# Side-chain replacements in a minibinder against chorismate mutase

The site on chorismate mutase is a largely helical surface where hydrophobic methionine, isoleucine and leucine side chains lie among charged and polar ones. A binder has to cover the nonpolar patches without leaving neighbouring polar groups buried and unpaired. All structures and binding changes described here are computational predictions, not experimental observations.

Target sequence: MPDDIGVISMVTKAVRGAIKVEDNRAMLIQEASIRLMKELITRNSIAEMDVVSIIFSITKDLTRLNPATSLRSIGFHEIPLFCVQEAFIEGQHSRIIRVLLTFNADEEKTPQPVYLNGAEILRPDLTA

Starting binder, 64 residues: QLDELEFEGETVEIESAVRDEDDEVLFRFAEIDDDNYMFDPDGKLVSVIDDNNEVIYVDPEYRQ

Structure prediction before any mutation:
């Protein structure tokens, strides 16, 4: 009830992250995917039950494993997972996994983005 | 990071790991016969991804 006094408002929020993968190898894609997700969950204190969906993108030079498969390997079976290929733009950074994590949270929560292993160059202001 | 661990009577070389913010290992990874094996910090097998990128094993008792 939007007009109820004293009700704590839960709203849908989104947080972004990215990680650069050292090489196009399935094991390294798996490691990077899991590292990125664990860091996002920890920094934002997200419970699995509050996750709405997870969308990954990968650059076209990462071909050896789907990041969604990485999450299934640690038991993420019930959350909607998608992976898309990042749109190719000449000059784009190589070997990047990006993620958009959509989750339910307290209205006052400020999502904390995560950029790892060289992906920090994608958001030099770190305020996105 | 462990360089090796014992699995099914054989020594397995660890190739990479996921660590938490306190630098403690959460998972260790090894390639065995072209499959990717993932172990928990105690050396227990959690999952296997085969060379066709399919999850062929997940420990049924493993919980997030």
């Amino acid at each position: 009830m939007p007009d109820d006094i004293g009700v704590i408002s839960m709203v849908t929020k989104a947080v972004r992250g990215a990680i650069k993968v050292e090489d196009n190898r399935a094991m390294l894609i798996q490691e990077a995917s899991i590292r990125l997700m664990k860091e996002l969950i920890t920094r934002n204190s997200i419970a699995e039950m509050d996750v709405v969906s997870i969308i990954f993108s990968i650059t076209k030079d990462l071909t050896r494993l789907n990041p969604a498969t990485s999450l299934r390997s640690i038991g993420f079976h019930e959350i909607p997972l998608f992976c898309v290929q990042e749109a190719f733009i000449e000059g784009q950074h190589s070997r990047i996994i990006r993620v958009l994590l959509t989750f339910n949270a307290d209205e006052e929560k400020t999502p904390q983005p995560v950029y790892l292993n060289g992906a920090e160059i994608l958001r030099p202001d770190l305020t996105a | 990071q462990l360089d090796e661990l014992e699995f099914e009577g054989e020594t397995v070389e660890i190739e990479s790991a996921v660590r938490d913010e306190d630098d403690e290992v959460l998972f260790r990874f090894a390639e065995i016969d072209d499959d990717n094996y993932m172990f928990d910090p105690d050396g227990k097998l959690v999952s296997v991804i085969d060379d066709n990128n399919e999850v062929i094993y997940v420990d049924p008792e493993y919980r997030q």

The binder presents a face of β-strands. Its Val18, Phe27, Phe29 and Met38 surround target Ile34, while its Ser47, Ile49 and Val55 gather at target Ser73. Each step makes one or more replacements in the binder and is compared with the reference, the best design up to that point.

## Step 1: p.Phe27Trp

With p.Phe27Trp, the design is predicted to bind worse, and the starting binder remains the reference. Phe27, on strand 4, packs against target Ile34, Lys38 and Ile74. Tryptophan keeps only the Ile34 contact, and binder Val18 loses its own contact with that residue. The larger indole probably fits poorly between the target's isoleucines.

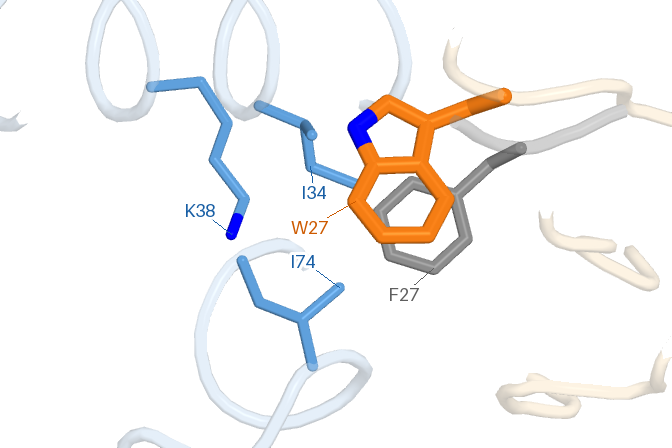
The p.Phe27Trp replacement beside target Ile34, Lys38 and Ile74, with the old side chain gray, the new one orange and target residues blue. Here and below, any dashes link polar atoms that lie close in one sampled model; the discussion ignores those that don't recur across predictions.

## Step 2: p.Glu21Asp, p.Phe29Tyr

Combining p.Glu21Asp and p.Phe29Tyr gives a design predicted to bind far worse, and it is dropped. No reliable complex emerges. In the reference, loop residue Glu21 only grazes target Thr42, whereas Phe29 on strand 4 lies against target Met27, Gln30, Glu31 and Ile34. A hydroxyl added to so enclosed a ring is the likelier cause, although the replacements are not separated.

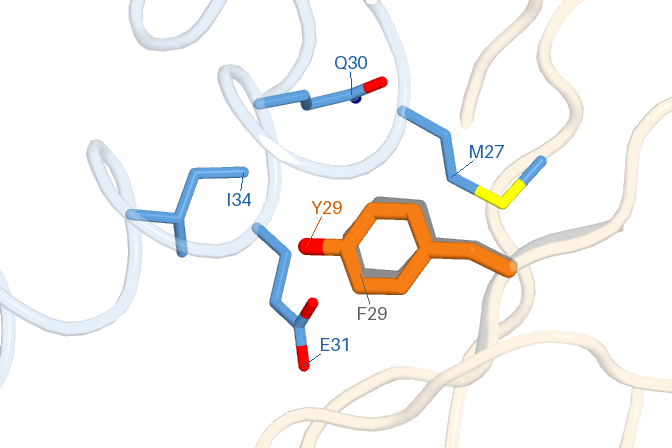
The p.Phe29Tyr replacement with target Met27, Gln30, Glu31 and Ile34.

## Step 3: p.Ile49Pro

The p.Ile49Pro variant is predicted to bind much worse and is discarded. Ile49, on strand 6, rests on target Gln30, Leu65 and Ser73, but the proline variant cannot be placed with confidence. Proline lacks a backbone NH and has restricted geometry, so it may distort the strand as well as remove packing.

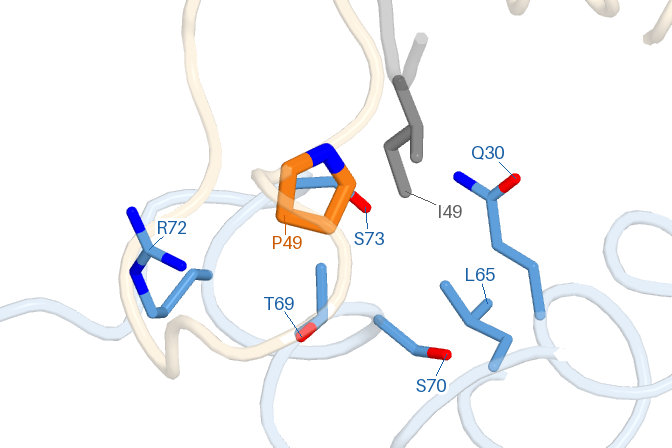
The p.Ile49Pro variant overlaid on the reference pose, near target Gln30, Leu65 and Ser73.

## Step 4: p.Glu15Gln, p.Val18Ala, p.Phe27Trp, p.Phe29Tyr

Together, p.Glu15Gln, p.Val18Ala, p.Phe27Trp and p.Phe29Tyr are predicted to make binding far worse, so the reference stands. The variant has no dependable binding mode. Glutamine removes the charge with which binder Glu15 pairs with target Arg25, and alanine shortens Val18, which covers target Glu31, Ile34 and Arg35 from strand 3. With both phenylalanines also altered, much of the packing around target Ile34 is plausibly disturbed at once.

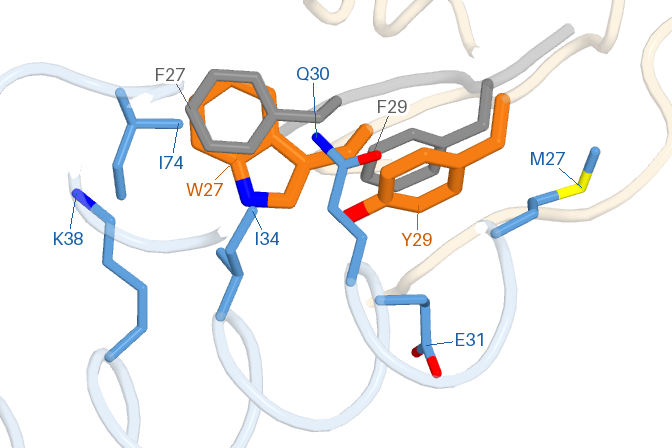
The p.Phe29Tyr and p.Phe27Trp replacements with target Met27, Ile34, Lys38 and Ile74.

## Step 5: p.Val58Leu

The design carrying p.Val58Leu is predicted to bind better and becomes the reference. Val58, on strand 7, only brushes target Arg72. The longer leucine also comes within reach of target Ser73 and Gly75. It may cover this edge of the site more fully, but such light contacts explain the gain only in part.

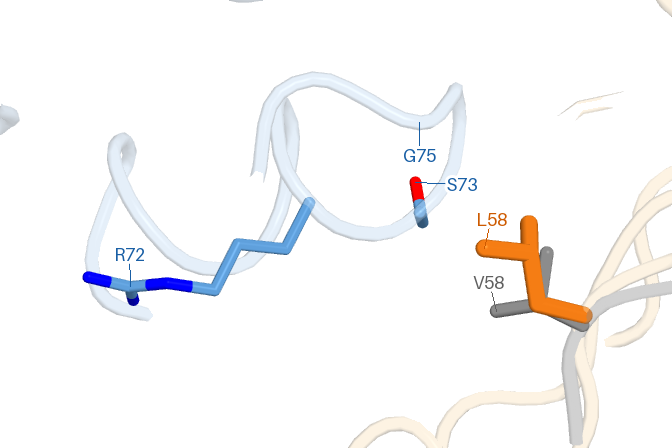
The p.Val58Leu replacement near target Arg72, Ser73 and Gly75.

## Step 6: p.Glu15Leu, p.Asn36Leu

Introducing p.Glu15Leu and p.Asn36Leu yields a design predicted to bind worse, and neither is kept. Leu15 still packs on target Met27 but cannot form the salt bridge to target Arg25. On strand 5, Leu36 retains the asparagine's contact with target Met27 and adds Ala26. Binder Asn53 meanwhile shifts from target Arg64 and Leu65 to Asn66 and Thr69. The loss could reflect either leucine, and the added nonpolar contact evidently does not offset it.

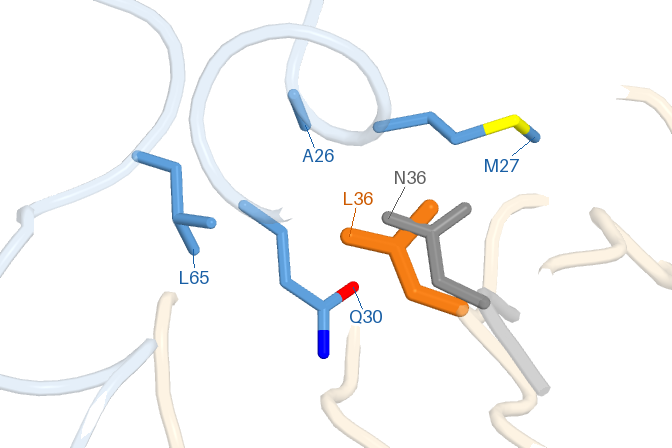
The p.Asn36Leu replacement with target Ala26, Met27, Gln30 and Leu65.

## Step 7: p.Tyr62Asp

After p.Tyr62Asp, the design is predicted to bind worse, leaving the reference unchanged. Tyr62, in the binder's terminal loop, packs against target Ile74, whereas aspartate makes only glancing contact with Ile74 and Gly75. A short, charged side chain is probably a poor substitute for an aromatic ring over this hydrophobic residue.

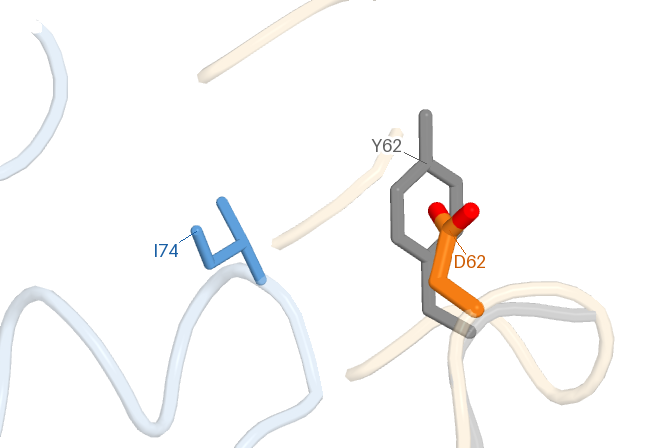
The p.Tyr62Asp replacement beside target Ile74.

## Step 8: p.Val18Ala, p.Val46Ile, p.Ile49Asn, p.Asn53Asp

The set p.Val18Ala, p.Val46Ile, p.Ile49Asn and p.Asn53Asp is predicted to bind far worse and is rejected. No convincing complex forms. Alanine offers less surface to target Ile34, and Asn49 puts a polar amide where isoleucine meets target Leu65. Asp53 lacks the side-chain donor that asparagine can offer the backbone of target Arg64, while Ile46 enlarges a residue with only marginal contact to target Ser73. Lost hydrophobic packing is a reasonable explanation, but no single replacement can be blamed.

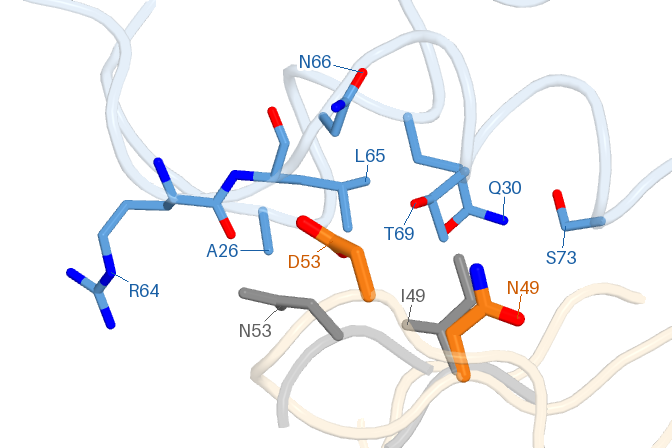
The p.Asn53Asp and p.Ile49Asn replacements overlaid on the reference pose, near target Gln30, Arg64, Leu65 and Ser73.

## Step 9: p.Asn36Val, p.Arg63Gln

With p.Asn36Val and p.Arg63Gln, the design is predicted to bind better, and both are carried forward. Val36 adds target Ala26 to the existing contact with Met27. Loop residue Gln63 lightly touches target His77, where arginine has no stable contact. Binder Ile49 gains target Thr69, and binder Asn53 trades its hydrogen bond to target Arg64 for bonds to Asn66 and Thr69.

Valine favors β-strands and suits a nonpolar patch, which may help. However, Leu36 reaches the same target residues in step 6, so these contacts alone do not explain the outcome, and Gln63 may contribute.

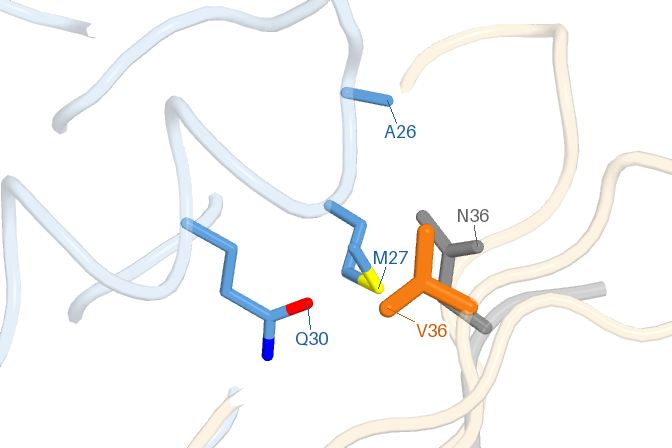
The p.Asn36Val replacement with target Ala26, Met27 and Gln30.

## Step 10: p.Glu15Gln, p.Met38Thr, p.Asn53Gly, p.Val55Ile

The combination of p.Glu15Gln, p.Met38Thr, p.Asn53Gly and p.Val55Ile is predicted to bind better and becomes the reference. On strand 5, Thr38 exchanges the methionine's packing on target Ile34 and Ile74 for a hydrogen bond to target Gln30. In the loop after strand 6, Gly53 gives up the hydrogen bonds to target Asn66 and Thr69, while Ile55 adds Thr69 to its packing on target Arg72 and Ser73. Gln15 stays on target Met27 without the Arg25 salt bridge.

Elsewhere, the backbone of binder Arg19 gains a hydrogen bond to target Lys38, and binder Val46 meets target Ile74. The face may be settling into a better fit, though credit cannot be divided. The salt bridge from binder position 15 is evidently dispensable in this setting.

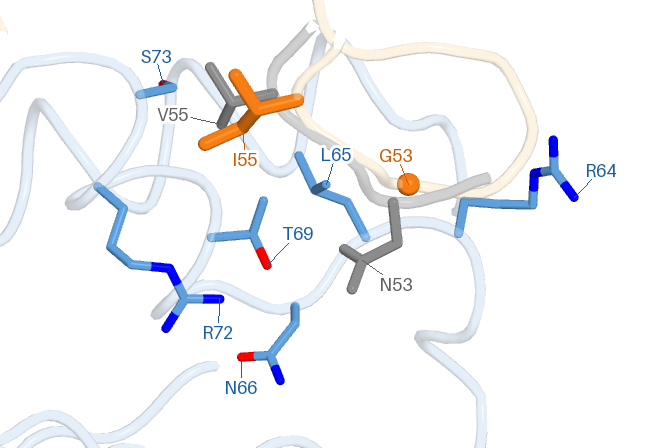
The p.Val55Ile and p.Asn53Gly replacements near target Asn66, Thr69, Arg72 and Ser73.

## Step 11: p.Ala17Met, p.Phe29Tyr

Pairing p.Ala17Met with p.Phe29Tyr gives a design predicted to bind far worse, which is set aside. Met17, on strand 3, grazes target Glu31 just as alanine does. Tyr29 keeps target Met27, Gln30 and Glu31 but loses Ile34, and the backbone hydrogen bonds from binder Arg19 and Asp51 to the target disappear. The hydroxyl may displace the ring, consistent with steps 2 and 4, although tyrosine is not tested alone.

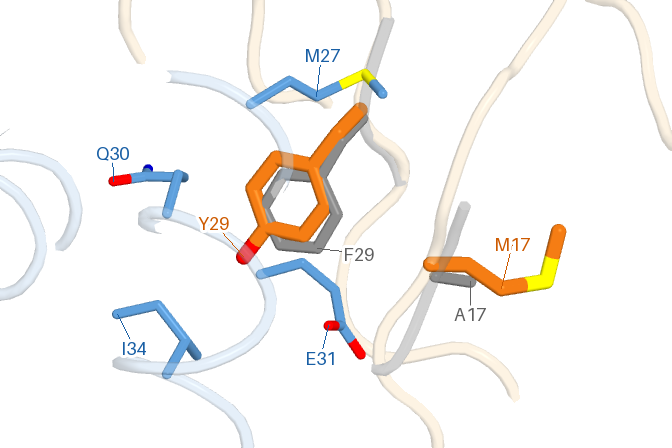
The p.Phe29Tyr and p.Ala17Met replacements with target Met27, Gln30, Glu31 and Ile34.

## Step 12: p.Gln15Ile, p.Ser16Arg, p.Ala30Val, p.Ile49Val

The variant with p.Gln15Ile, p.Ser16Arg, p.Ala30Val and p.Ile49Val is predicted to bind worse and is not retained. Arg16 goes well beyond the serine's light contacts, forming a salt bridge with target Glu22 and packing on target Met27, Leu28 and Glu31. However, Ile15 loses target Met27, and Val49 touches target Thr69 instead of Leu65 and Ser73. Val30, like alanine, only skims target Met27. The lost packing apparently outweighs a new ion pair at the rim.

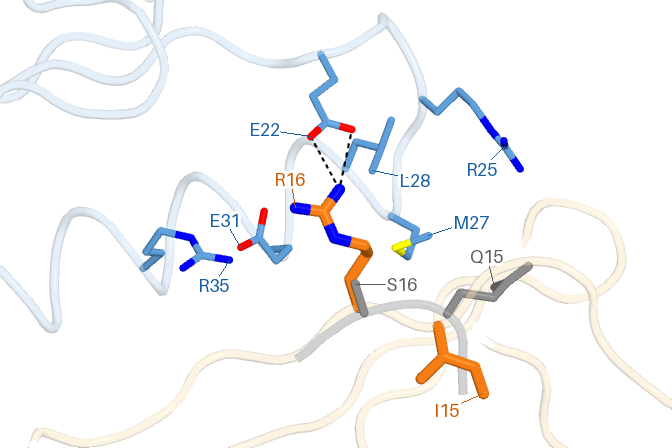
The p.Ser16Arg and p.Gln15Ile replacements near target Glu22, Met27, Leu28 and Glu31.

## Step 13: p.Arg19Ser, p.Asp20Glu, p.Leu26Gln, p.Ile49Phe

Making p.Arg19Ser, p.Asp20Glu, p.Leu26Gln and p.Ile49Phe at once is predicted to leave binding far worse, and the reference holds. The variant's placement is too uncertain to assign contacts. In the reference, binder Arg19, Asp20 and Leu26 all lie by target Lys38, and glutamine makes the leucine's packing surface more polar. Phe49 may also be too bulky for the space by target Leu65 and Ser73. Either region could be responsible.

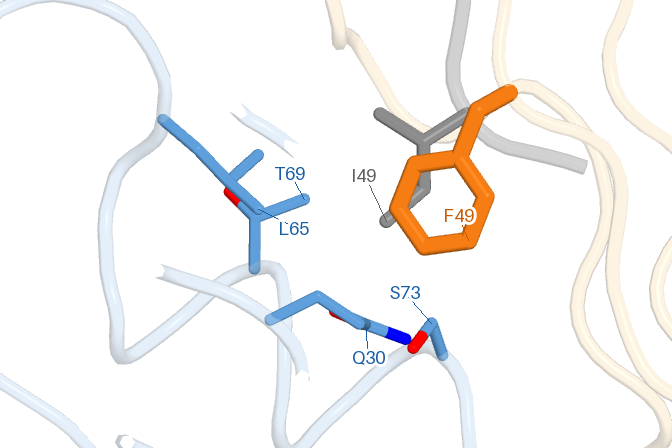
The p.Ile49Phe replacement overlaid on the reference pose, near target Gln30, Leu65, Thr69 and Ser73.

## Step 14: p.Gln1Asp, p.Asp51Glu

With p.Gln1Asp and p.Asp51Glu, the design is predicted to bind about as well as the reference, which stays in place. Binder position 1 has no stable target contact in either form. Glu51 loses the loop's backbone hydrogen bond to target Arg64 and keeps only a faint contact. That bond seems to matter little, at least while the residue remains acidic.

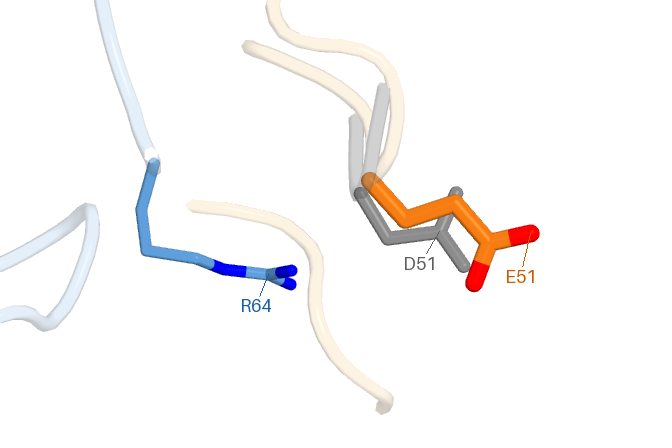
The p.Asp51Glu replacement beside target Arg64.

## Step 15: p.Arg19Asp

On its own, p.Arg19Asp is predicted to make binding far worse, and it is discarded. No reliable complex remains. Arg19 bonds to target Lys38 through its backbone, which aspartate shares, so that contact does not directly explain the loss. The charge reversal may bring repulsion from target Glu39 or from the acidic binder loop that follows. Aspartate also tends to destabilize β-strands.

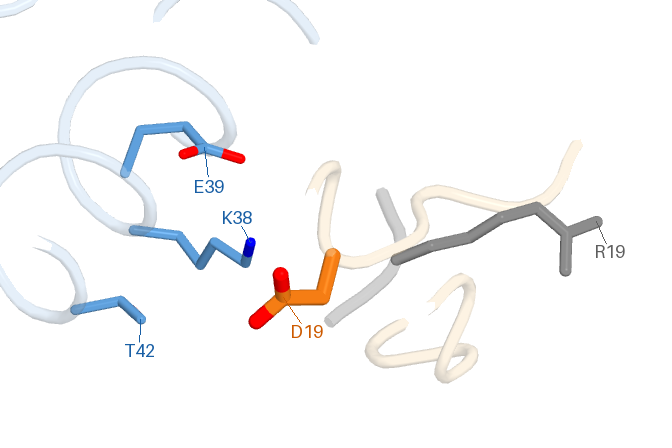
The p.Arg19Asp variant overlaid on the reference pose, near target Lys38, Glu39 and Thr42.

## Step 16: p.Phe29Asn

The p.Phe29Asn design is predicted to bind much worse and is rejected. Asparagine keeps target Met27 but loses Gln30, Glu31 and Ile34, and binder Arg19 no longer bonds to target Lys38. This isolated replacement shows the weight of position 29. Taken with the tyrosine variants, it suggests a need for a large, wholly nonpolar side chain that reaches target Ile34.

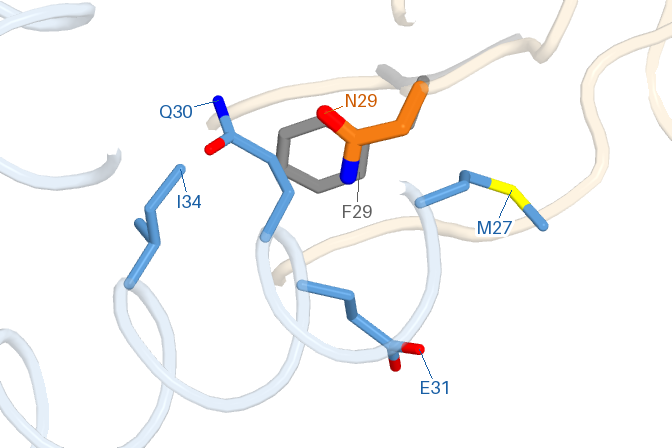
The p.Phe29Asn replacement with target Met27, Gln30, Glu31 and Ile34.

## Step 17: p.Glu31Leu, p.Ser47Thr, p.Asp51Ser, p.Ile55Met

Jointly, p.Glu31Leu, p.Ser47Thr, p.Asp51Ser and p.Ile55Met are predicted to make binding far worse, so none is kept. The variant has no trustworthy pose. Leucine cannot form the salt bridge that binder Glu31 makes with target Arg25, and Ser51 removes a negative charge near target Arg64. Thr47 adds a methyl where serine bonds to the backbone of target Ser73, and flexible Met55 replaces the branched isoleucine packed nearby. Lost charge pairing and crowding are both plausible causes.

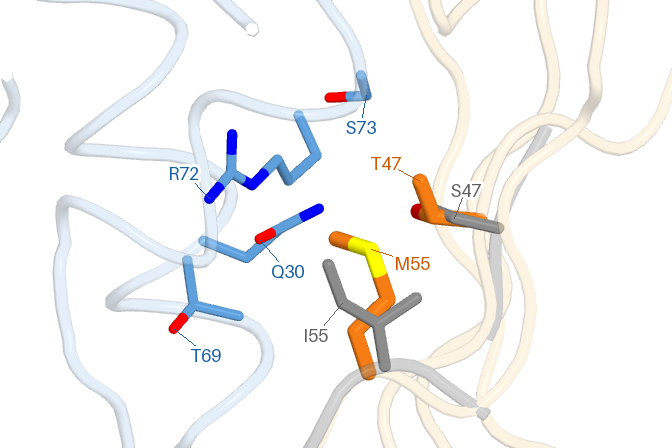
The p.Ile55Met and p.Ser47Thr replacements with target Gln30, Thr69, Arg72 and Ser73.

## Step 18: p.Phe27Leu, p.Val46His, p.Asp51Ala, p.Gln63His

A design bearing p.Phe27Leu, p.Val46His, p.Asp51Ala and p.Gln63His is predicted to bind far worse and is dropped. Leu27 still meets target Ile34 and Ile74, and His46 keeps Ile74 while adding a hydrogen bond to the backbone of target Ser73. His63 grazes target His77 as glutamine does. Ala51 loses target Arg64, and binder Tyr62 leaves target Ile74. These changes do not readily explain so large a drop, although poorer coverage of target Ile74 may contribute.

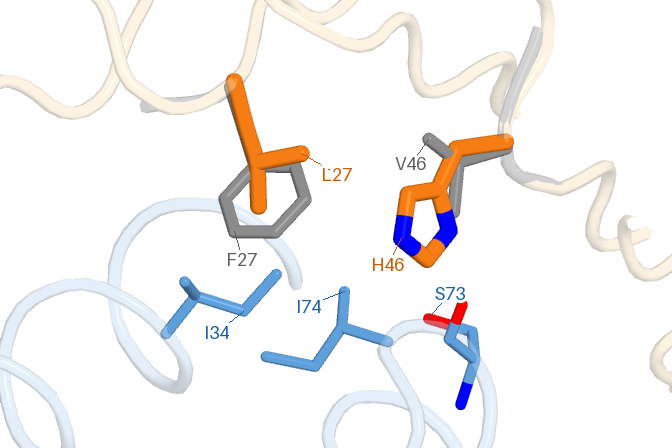
The p.Phe27Leu and p.Val46His replacements with target Ile34, Ser73 and Ile74.

## Step 19: p.Leu58Ile

For p.Leu58Ile, predicted binding is essentially unchanged, and the reference keeps leucine. Both side chains pack on target Ser73. This edge position appears to tolerate either branching pattern at this size.

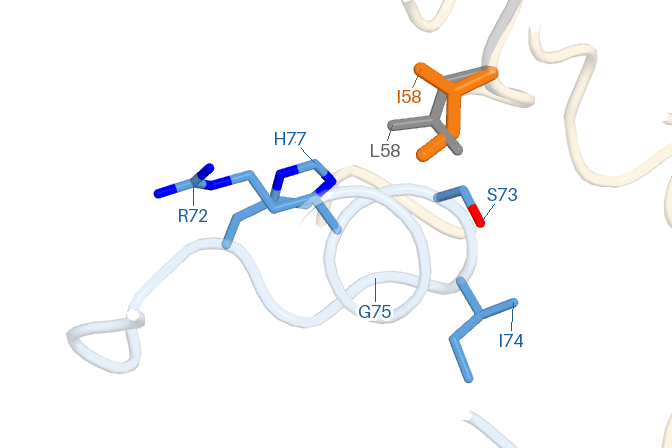
The p.Leu58Ile replacement near target Arg72, Ser73, Ile74, Gly75 and His77.

## The final design

The best design is the one from step 10, carrying p.Glu15Gln, p.Asn36Val, p.Met38Thr, p.Asn53Gly, p.Val55Ile, p.Val58Leu and p.Arg63Gln. It is predicted to bind far better than the starting binder, and its interface is modelled with confidence.

Final binder: QLDELEFEGETVEIQSAVRDEDDEVLFRFAEIDDDVYTFDPDGKLVSVIDDNGEIIYLDPEYQQ

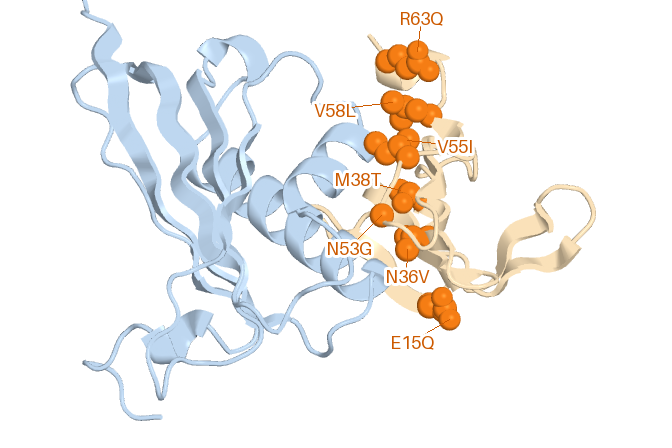
The final complex, with the target pale blue, the binder pale orange and side chains that differ from the start as orange spheres.

## What the predictions favor at this site

The predictions favor a close-fitting hydrophobic centre over target Met27, Ile34 and Ile74. Binder positions 27 and 29 do best with phenylalanine, supported by Val18 and by an aromatic Tyr62 over target Ile74. Around target Leu65, Thr69 and Ser73, the favored side chains are aliphatic: isoleucine at binder positions 49 and 55, and leucine or isoleucine at 58. Val36 against target Ala26 and Met27 also belongs to the best design, though its evidence, like that for Ile55, comes from combined replacements.

Polar contacts surround this centre. Binder Thr38 bonds to target Gln30, binder Ser47 to the backbone of target Ser73, and binder Glu31 pairs with target Arg25, although none is tested alone. Arginine is favored at binder position 19, while positions 15 and 53 accept glutamine and glycine in combination with the other changes.

The clearest things to avoid in the binder are tryptophan at 27, asparagine at 29, proline at 49 and aspartate at 19 or 62. Tyrosine at 29 also accompanies a large predicted loss every time it appears. Across these predictions, an added salt bridge or hydrogen bond does not rescue a design that gives up established packing.